# Shaping a minibinder for a Spirosomataceae protein

The target is a putative ATP-dependent zinc protease domain-containing protein from Spirosomataceae, or possibly one domain of it: MSEKKLKIIGRHEKACLPEIGLQGIVVKTDTGAYTSSLHCKRAVPKDNRLICEFLNPHDDEDSVKKVTFAAFKKRKVKSSNGQMEERYSVQTKIKLGHEIYPIEVTLTDRHEMKYPMLLGRKFLNKKFVVDVSQKNSLTKN

The starting design is a 65-residue minibinder: MAAFAFPSDGDDDEYWLWNMLSELERLMNRGNLSDEEYAILRQWYIYLWDLLDEEDEEREEEEEQ

A model of the two together, with the target as the first chain:
């Protein structure tokens, strides 16, 4: 018996990050990137933990979601100008449609304001087929 | 616990590692662990994350837009 069918994911989707407390964020599929990325206003290592601040798009004020991760890594990624940079990386969870998936994200403050999160090939692999003609296909009502 | 047979497909291995990472995170967040207890759990978390990275031998450094 086949284990899983690949699901269709559009070029943009709405998602939740339950451990971070972000809801209704727009995520963009990005098959040109290997590791997923997430906008993070500030990330500071302290006592082997990573203290992070994320913007909450649903509050009317400049509210910040403060999250402390017990573990993190540094990853080297190539920036848009071709230079290598280091980013902190954390493991977290993403809710897409009705399912919750584990995901590793690198943290950056260089994202477009429209798309605070990009989904790379590591996350998409063996789970999704990208249909660029669709958007918000996982949150259909 | 549902893993009574040892399946050989890769999805089951990643699922087990993910579940163990999630349980360690829960324990580290639970209460007032001593500094030593916290450090031990964190070392196991990093170890299991390193195992996930070993399965991800195809990792590439990539430019992001």
């Amino acid at each position: 018996m086949s284990e899983k069918k690949l699901k269709i994911i559009g070029r943009h989707e709405k998602a939740c990050l339950p451990e971070i407390g972000l809801q209704g964020i727009v995520v963009k599929t990005d098959t040109g990137a290997y590791t997923s990325s997430l906008h993070c206003k500030r990330a500071v290592p302290k006592d082997n933990r990573l203290i992070c601040e994320f913007l909450n798009p649903h509050d009317d004020e400049d509210s910040v979601k403060k999250v402390t991760f017990a573990a993190f890594k540094k990853r080297k990624v190539k920036s848009s100008n071709g230079q290598m940079e280091e980013r902190y990386s954390v493991q977290t969870k993403i809710k897409l449609g009705h399912e919750i998936y584990p995901i590793e994200v690198t943290l950056t403050d260089r994202h477009e304001m429209k798309y605070p999160m990009l989904l790379g090939r590591k996350f998409l692999n063996k789970k999704f087929v990208v249909d660029v003609s669709q958007k918000n296909s996982l949150t259909k009502n | 616990m549902a893993a009574f047979a040892f399946p050989s497909d890769g999805d089951d291995d990643e699922y087990w590692l993910w579940n163990m990472l999630s349980e360690l995170e829960r324990l580290m967040n639970r209460g007032n662990l001593s500094d030593e207890e916290y450090a031990i759990l964190r070392q196991w978390y990093i170890y299991l994350w390193d195992l996930l990275d070993e399965e991800d031998e195809e990792r590439e450094e990539e430019e992001e837009q």

The binder lays two helices across a site built largely from strands and loops. Its Trp49 rests among target residues that include Phe72, Val90 and Gln91. Nearby, binder Asp50 and Asp53 form salt bridges with target Lys73, and Asp53 also reaches target Arg75.

All structures and binding outcomes here are computed, not measured. Each step modifies the best design so far, called the parent, and is compared with it.

## Step 1: Asp9Thr

The predicted outcome of Asp9Thr is essentially no change in binding. The aspartate sits in a binder loop without a stable partner, and the neutral threonine only grazes target Lys4 and Lys126. The starting design remains the parent.

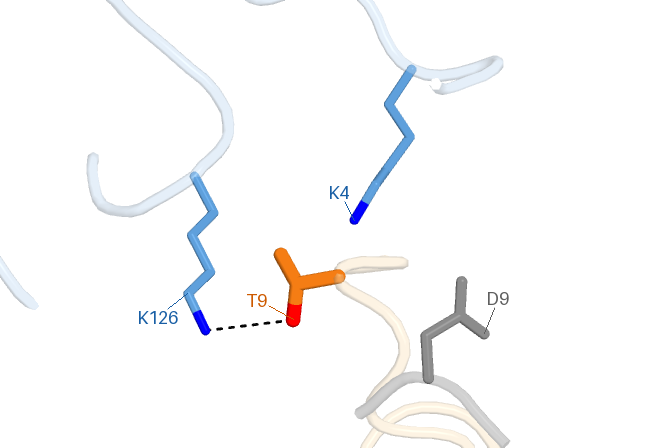
Asp9Thr near target Lys4 and Lys126, with the old binder overlaid on the new pose, the old side chain gray, the new one orange and target residues blue. The close-ups each come from a single predicted structure, whose polar contacts are dashed; the description keeps to bonds found in a majority of the models.

## Step 2: Asp50Leu, Glu58Thr and Glu63Gln

Together, Asp50Leu, Glu58Thr and Glu63Gln are expected to weaken binding. In the parent's second helix, Asp50 pairs with target Lys73, Glu58 brushes target Tyr34, and Glu63 shares a backbone hydrogen bond with target Lys78. The variant cannot be placed reliably and is dropped. Removing three acids beside a basic surface may be the cause.

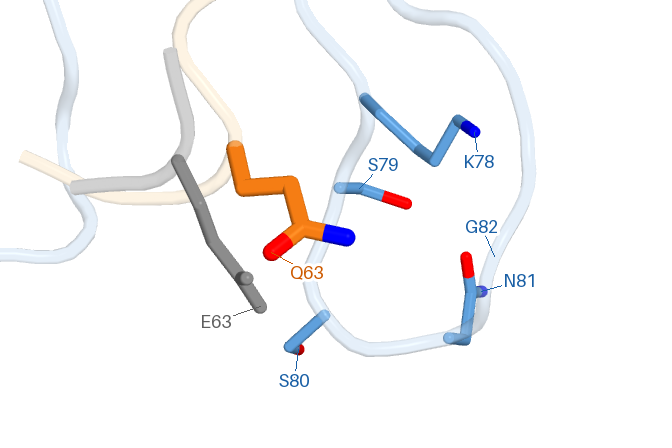
Glu63Gln beside the target stretch from Lys78 to Gly82.

## Step 3: Trp18Ala and Glu63Ala

Trp18Ala with Glu63Ala roughly matches the parent in predicted binding, and is not kept. In the first helix, Ala18 still meets target Pro102, while Ala63 gives up the bond to target Lys78 and skims target Asn125. The binder shifts, bringing its Tyr15 against Pro102, which may compensate for the missing tryptophan ring.

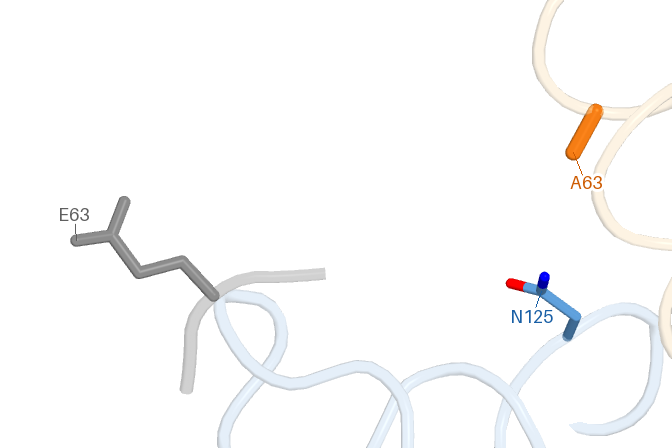
Glu63Ala near target Asn125, with the old binder overlaid on the new pose.

## Step 4: Glu63Leu

For Glu63Leu, the modelled result is about the same binding, so the parent stays. Leucine trades the backbone bond to target Lys78 for faint contact with target Gly32, Lys78 and Ser79. That bond appears dispensable.

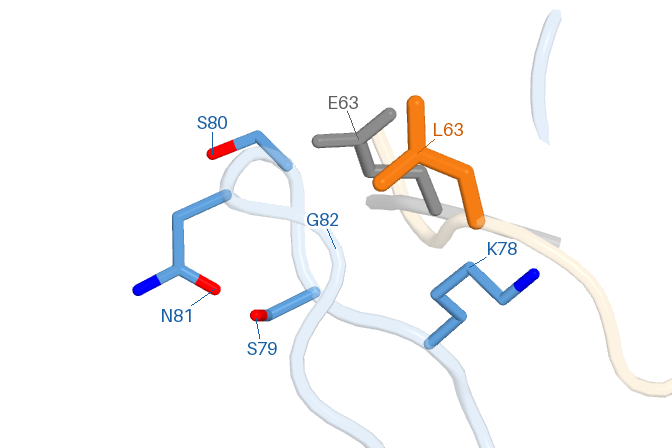
Glu63Leu alongside target Lys78, Ser79, Ser80, Asn81 and Gly82.

## Step 5: Glu64Gln

Glu64Gln is expected to leave binding as is. Near the binder's end, the glutamate only brushes target Ala33 and Lys78, and glutamine finds no lasting partner in a shifted pose. The charge seems to matter little, and the parent is retained.

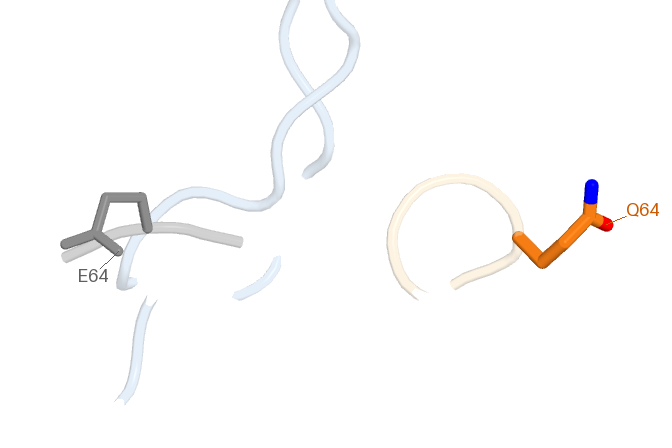
Glu64Gln, with the old binder overlaid on the new pose and no target residue close enough to draw.

## Step 6: Asp56Tyr

Asp56Tyr outperforms the parent in predicted binding and is carried forward. The second-helix aspartate hydrogen-bonds to target Tyr34 and forms a salt bridge with target Lys122. Tyrosine instead lies against Lys122, whose long hydrocarbon stem can suit an aromatic ring.

The pose also shifts, bringing binder Phe4 and Phe6 onto target Pro102 and binder Pro7 onto target Lys127. Some of the benefit may come from these distant contacts.

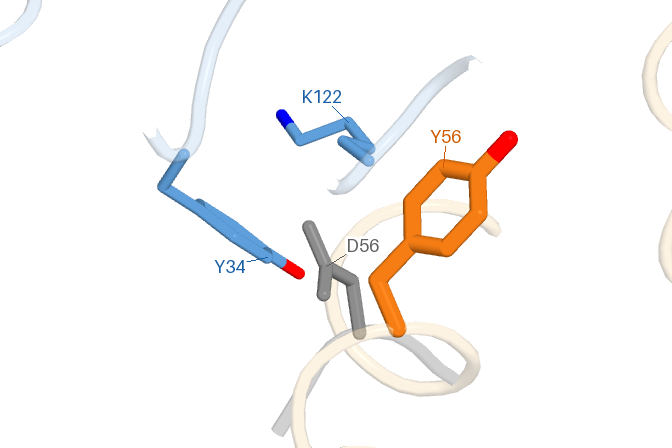
Asp56Tyr with target Tyr34 and Lys122.

## Step 7: Ala5Val and Met28Gln

The computed outcome of Ala5Val with Met28Gln is a loss, and neither is kept. In the binder's opening loop, valine preserves the backbone bond to target Ile100 and contact with Glu99, but loses target Tyr101. In the first helix, polar glutamine scarcely reaches target Ala70, where methionine sits snugly. Either loss of packing could be responsible.

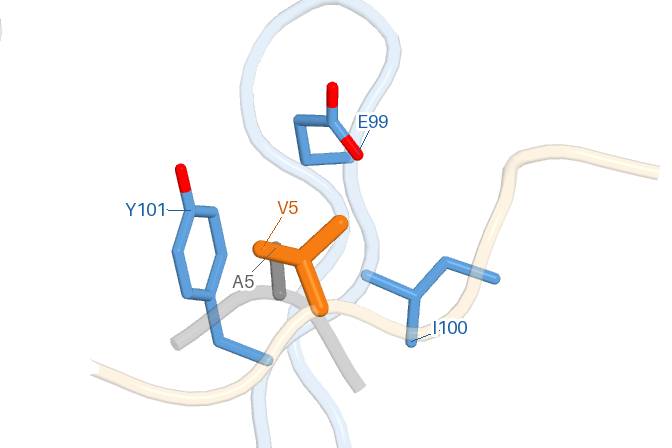
Ala5Val beside target Glu99, Ile100 and Tyr101.

## Step 8: Asp9Gly and Asp50Pro

Asp9Gly with Asp50Pro is expected to weaken binding greatly. The pair removes the parent's salt bridges to target Lys4 and Lys73, respectively, and no dependable pose emerges. Proline, which lacks the backbone hydrogen a helix needs, probably also distorts the second helix right beside binder Trp49. The parent stays.

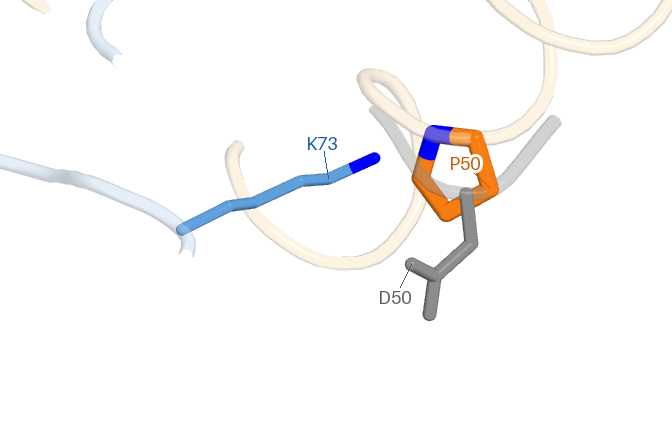
Asp50Pro with target Lys73.

## Step 9: Leu52Pro and Tyr56Phe

Leu52Pro with Tyr56Phe falls far below the parent in predicted binding and is discarded. Binder Leu52 only grazes target Gln91, while Tyr56 leans on target Lys122; the variant's placement is uncertain. A mid-helix proline is a likelier cause than the missing tyrosine hydroxyl, though the two are not tested separately.

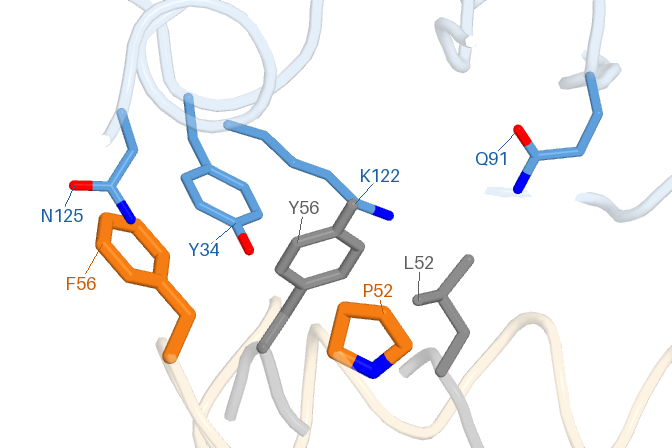
Leu52Pro and Tyr56Phe with target Tyr34, Gln91, Lys122 and Asn125.

## Step 10: Glu14Gln and Asp50Glu

The predicted result of Glu14Gln with Asp50Glu is weaker binding, so the parent stands. First-helix position 14 loses its light touch on target Lys127. Glu50 keeps the salt bridge to target Lys73, but the pose shifts and binder Phe4, Ala5 and Pro7 lose packing contacts. The longer acid may displace the binder, or the missing charge at 14 may matter.

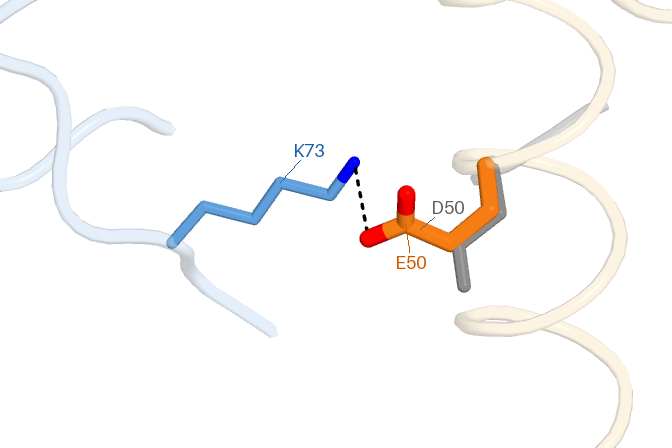
Asp50Glu with target Lys73.

## Step 11: Asp11Glu and Glu55Val

Asp11Glu with Glu55Val is expected to improve binding, giving a new parent. Neither position holds a steady target contact before or after, and binder Pro7 and Met28 lose their packing, so contacts do not explain the gain. Glutamate generally suits helices better than aspartate, which might help at position 11.

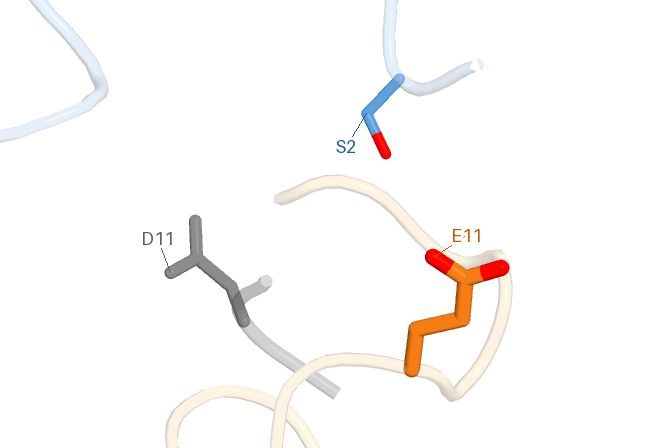
Asp11Glu near target Ser2, with the old binder overlaid on the new pose.

## Step 12: Arg59Glu and Glu60Ile

Arg59Glu with Glu60Ile underperforms the parent in the prediction and is dropped. Late in the second helix, Glu59 turns a like-charge encounter with target Lys126 into a salt bridge, while Ile60 keeps the contact with target Tyr34. These contacts do not account for the loss; the accompanying pose shift or the missing acid at 60 might.

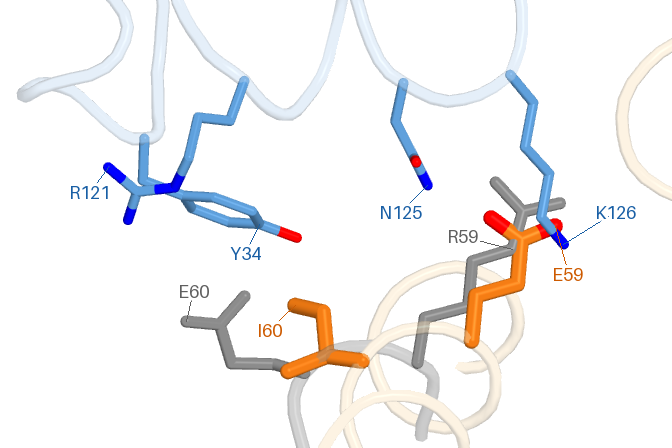
Arg59Glu and Glu60Ile with target Tyr34, Arg121, Asn125 and Lys126.

## Step 13: Phe4Trp

Phe4Trp brings no clear change in computed binding, and is not kept. In the binder's loop, phenylalanine skims target Ile100, whereas the larger tryptophan covers target Lys93, Ile100 and Pro102. Binder Ala2 and Ala3 gain contacts too, while Glu63 loses a hydrogen bond to target Asn125. More contact need not mean a better design.

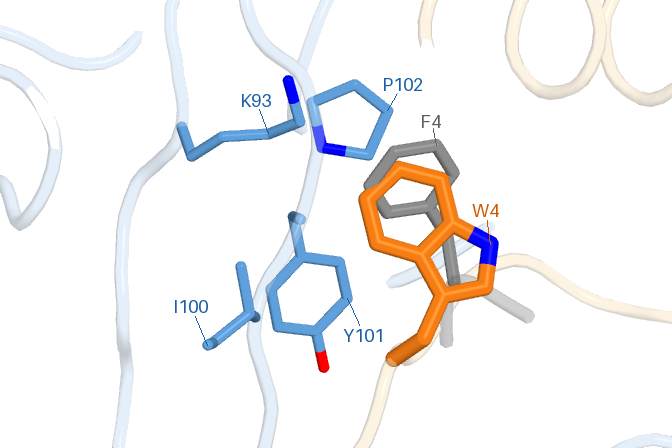
Phe4Trp with target Lys93, Ile100, Tyr101 and Pro102.

## Step 14: Asp53Leu

Asp53Leu is expected to weaken binding, leaving the parent in place. It relieves a like-charge approach to target Glu104 but removes the salt bridges to target Lys73 and Arg75. The binder adopts a different pose, with leucine against target Gln91, Pro102 and Ile103, suggesting that those bridges help position the second helix.

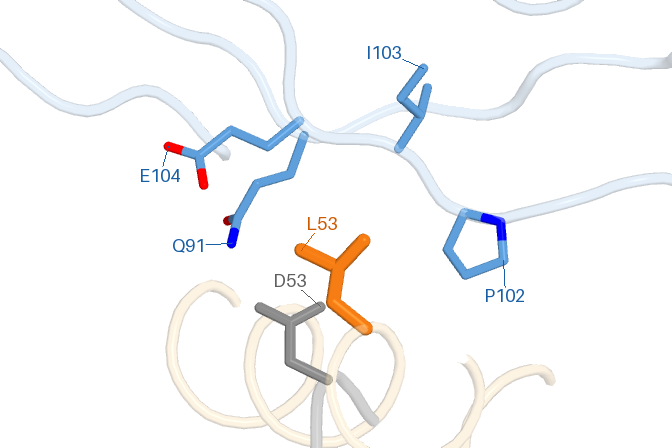
Asp53Leu near target Gln91, Pro102, Ile103 and Glu104, with the old binder overlaid on the new pose.

## Step 15: Leu21Met, Tyr38Phe and Glu63Ala

Leu21Met, Tyr38Phe and Glu63Ala together beat the parent in predicted binding and are carried forward. Flexible Met21, in the first helix, settles against target Gln91, which leucine hardly reaches. In the second, Phe38 keeps target Arg49 and adds target Ala70, while Ala63 loses the hydrogen bond to target Asn125.

Elsewhere, binder Trp49 gains a hydrogen bond to target Glu104, and binder Met28 and Ile46 gain packing, though Arg42 loses its bonds to the target backbone. A closer overall fit may explain the gain, but no single substitution can claim it.

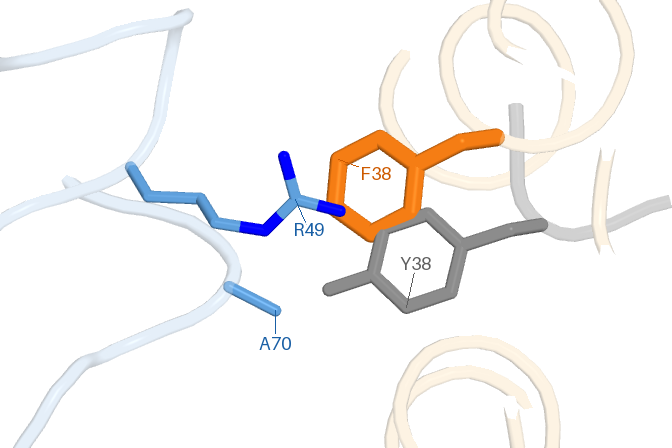
Tyr38Phe with target Arg49 and Ala70.

## Step 16: Glu14Gln, Glu57Asn and Glu60Arg

The predicted outcome of Glu14Gln, Glu57Asn and Glu60Arg is a large loss, so none is kept. Gln14 gives up a salt bridge to target Lys127, and Asn57 loses a backbone hydrogen bond to target Tyr34. Arg60 still meets Tyr34, but puts a positive charge beside target Arg121, glutamate's former partner. Poorer charge matching plausibly contributes.

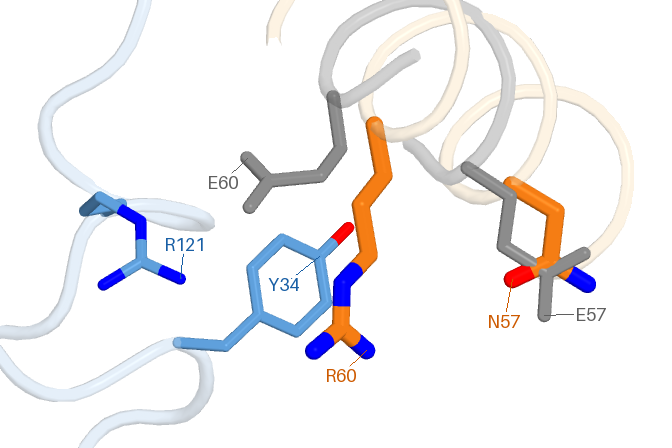
Glu60Arg and Glu57Asn with target Tyr34 and Arg121.

## The resulting design

The best design comes from step 15 and is predicted to bind far better than the start. It carries Asp11Glu, Leu21Met, Tyr38Phe, Glu55Val, Asp56Tyr and Glu63Ala: MAAFAFPSDGEDDEYWLWNMMSELERLMNRGNLSDEEFAILRQWYIYLWDLLDEVYEEREEEAEQ

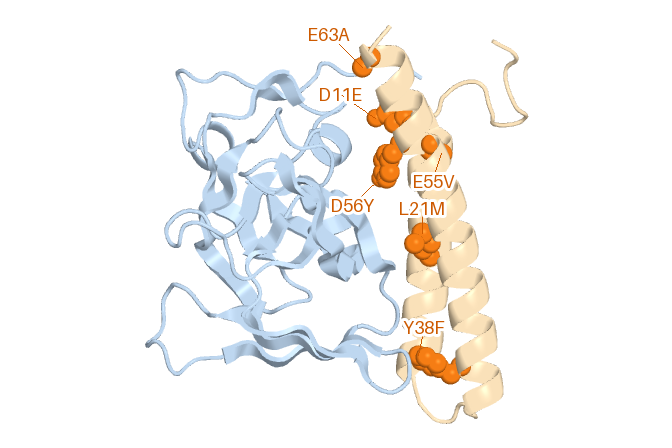
The final complex, with the target pale blue, the binder pale orange and side chains that differ from the start as orange spheres.

## What this target wants

The predictions favor a helical face that combines nonpolar packing with well-placed acids. Binder Trp49 sits at its center, supported by Tyr45 and Ile46, although none of these is varied. Tyrosine at 56, against target Lys122, is the only substitution shown to help on its own. Met21, Met28 and Phe38 extend the packing, with evidence only from combined changes.

Acids are favored at binder positions 50 and 53, facing target Lys73 and Arg75, and at 14 and 60, facing target Lys127 and Arg121. The case is clearest for Asp53, the only one changed alone. Binder positions 63 and 64 appear tolerant, and extra bulk at 4 brings no predicted gain.

The predictions argue against prolines within the second helix, against stripping away the paired acids, and against placing a positive charge beside target Arg121.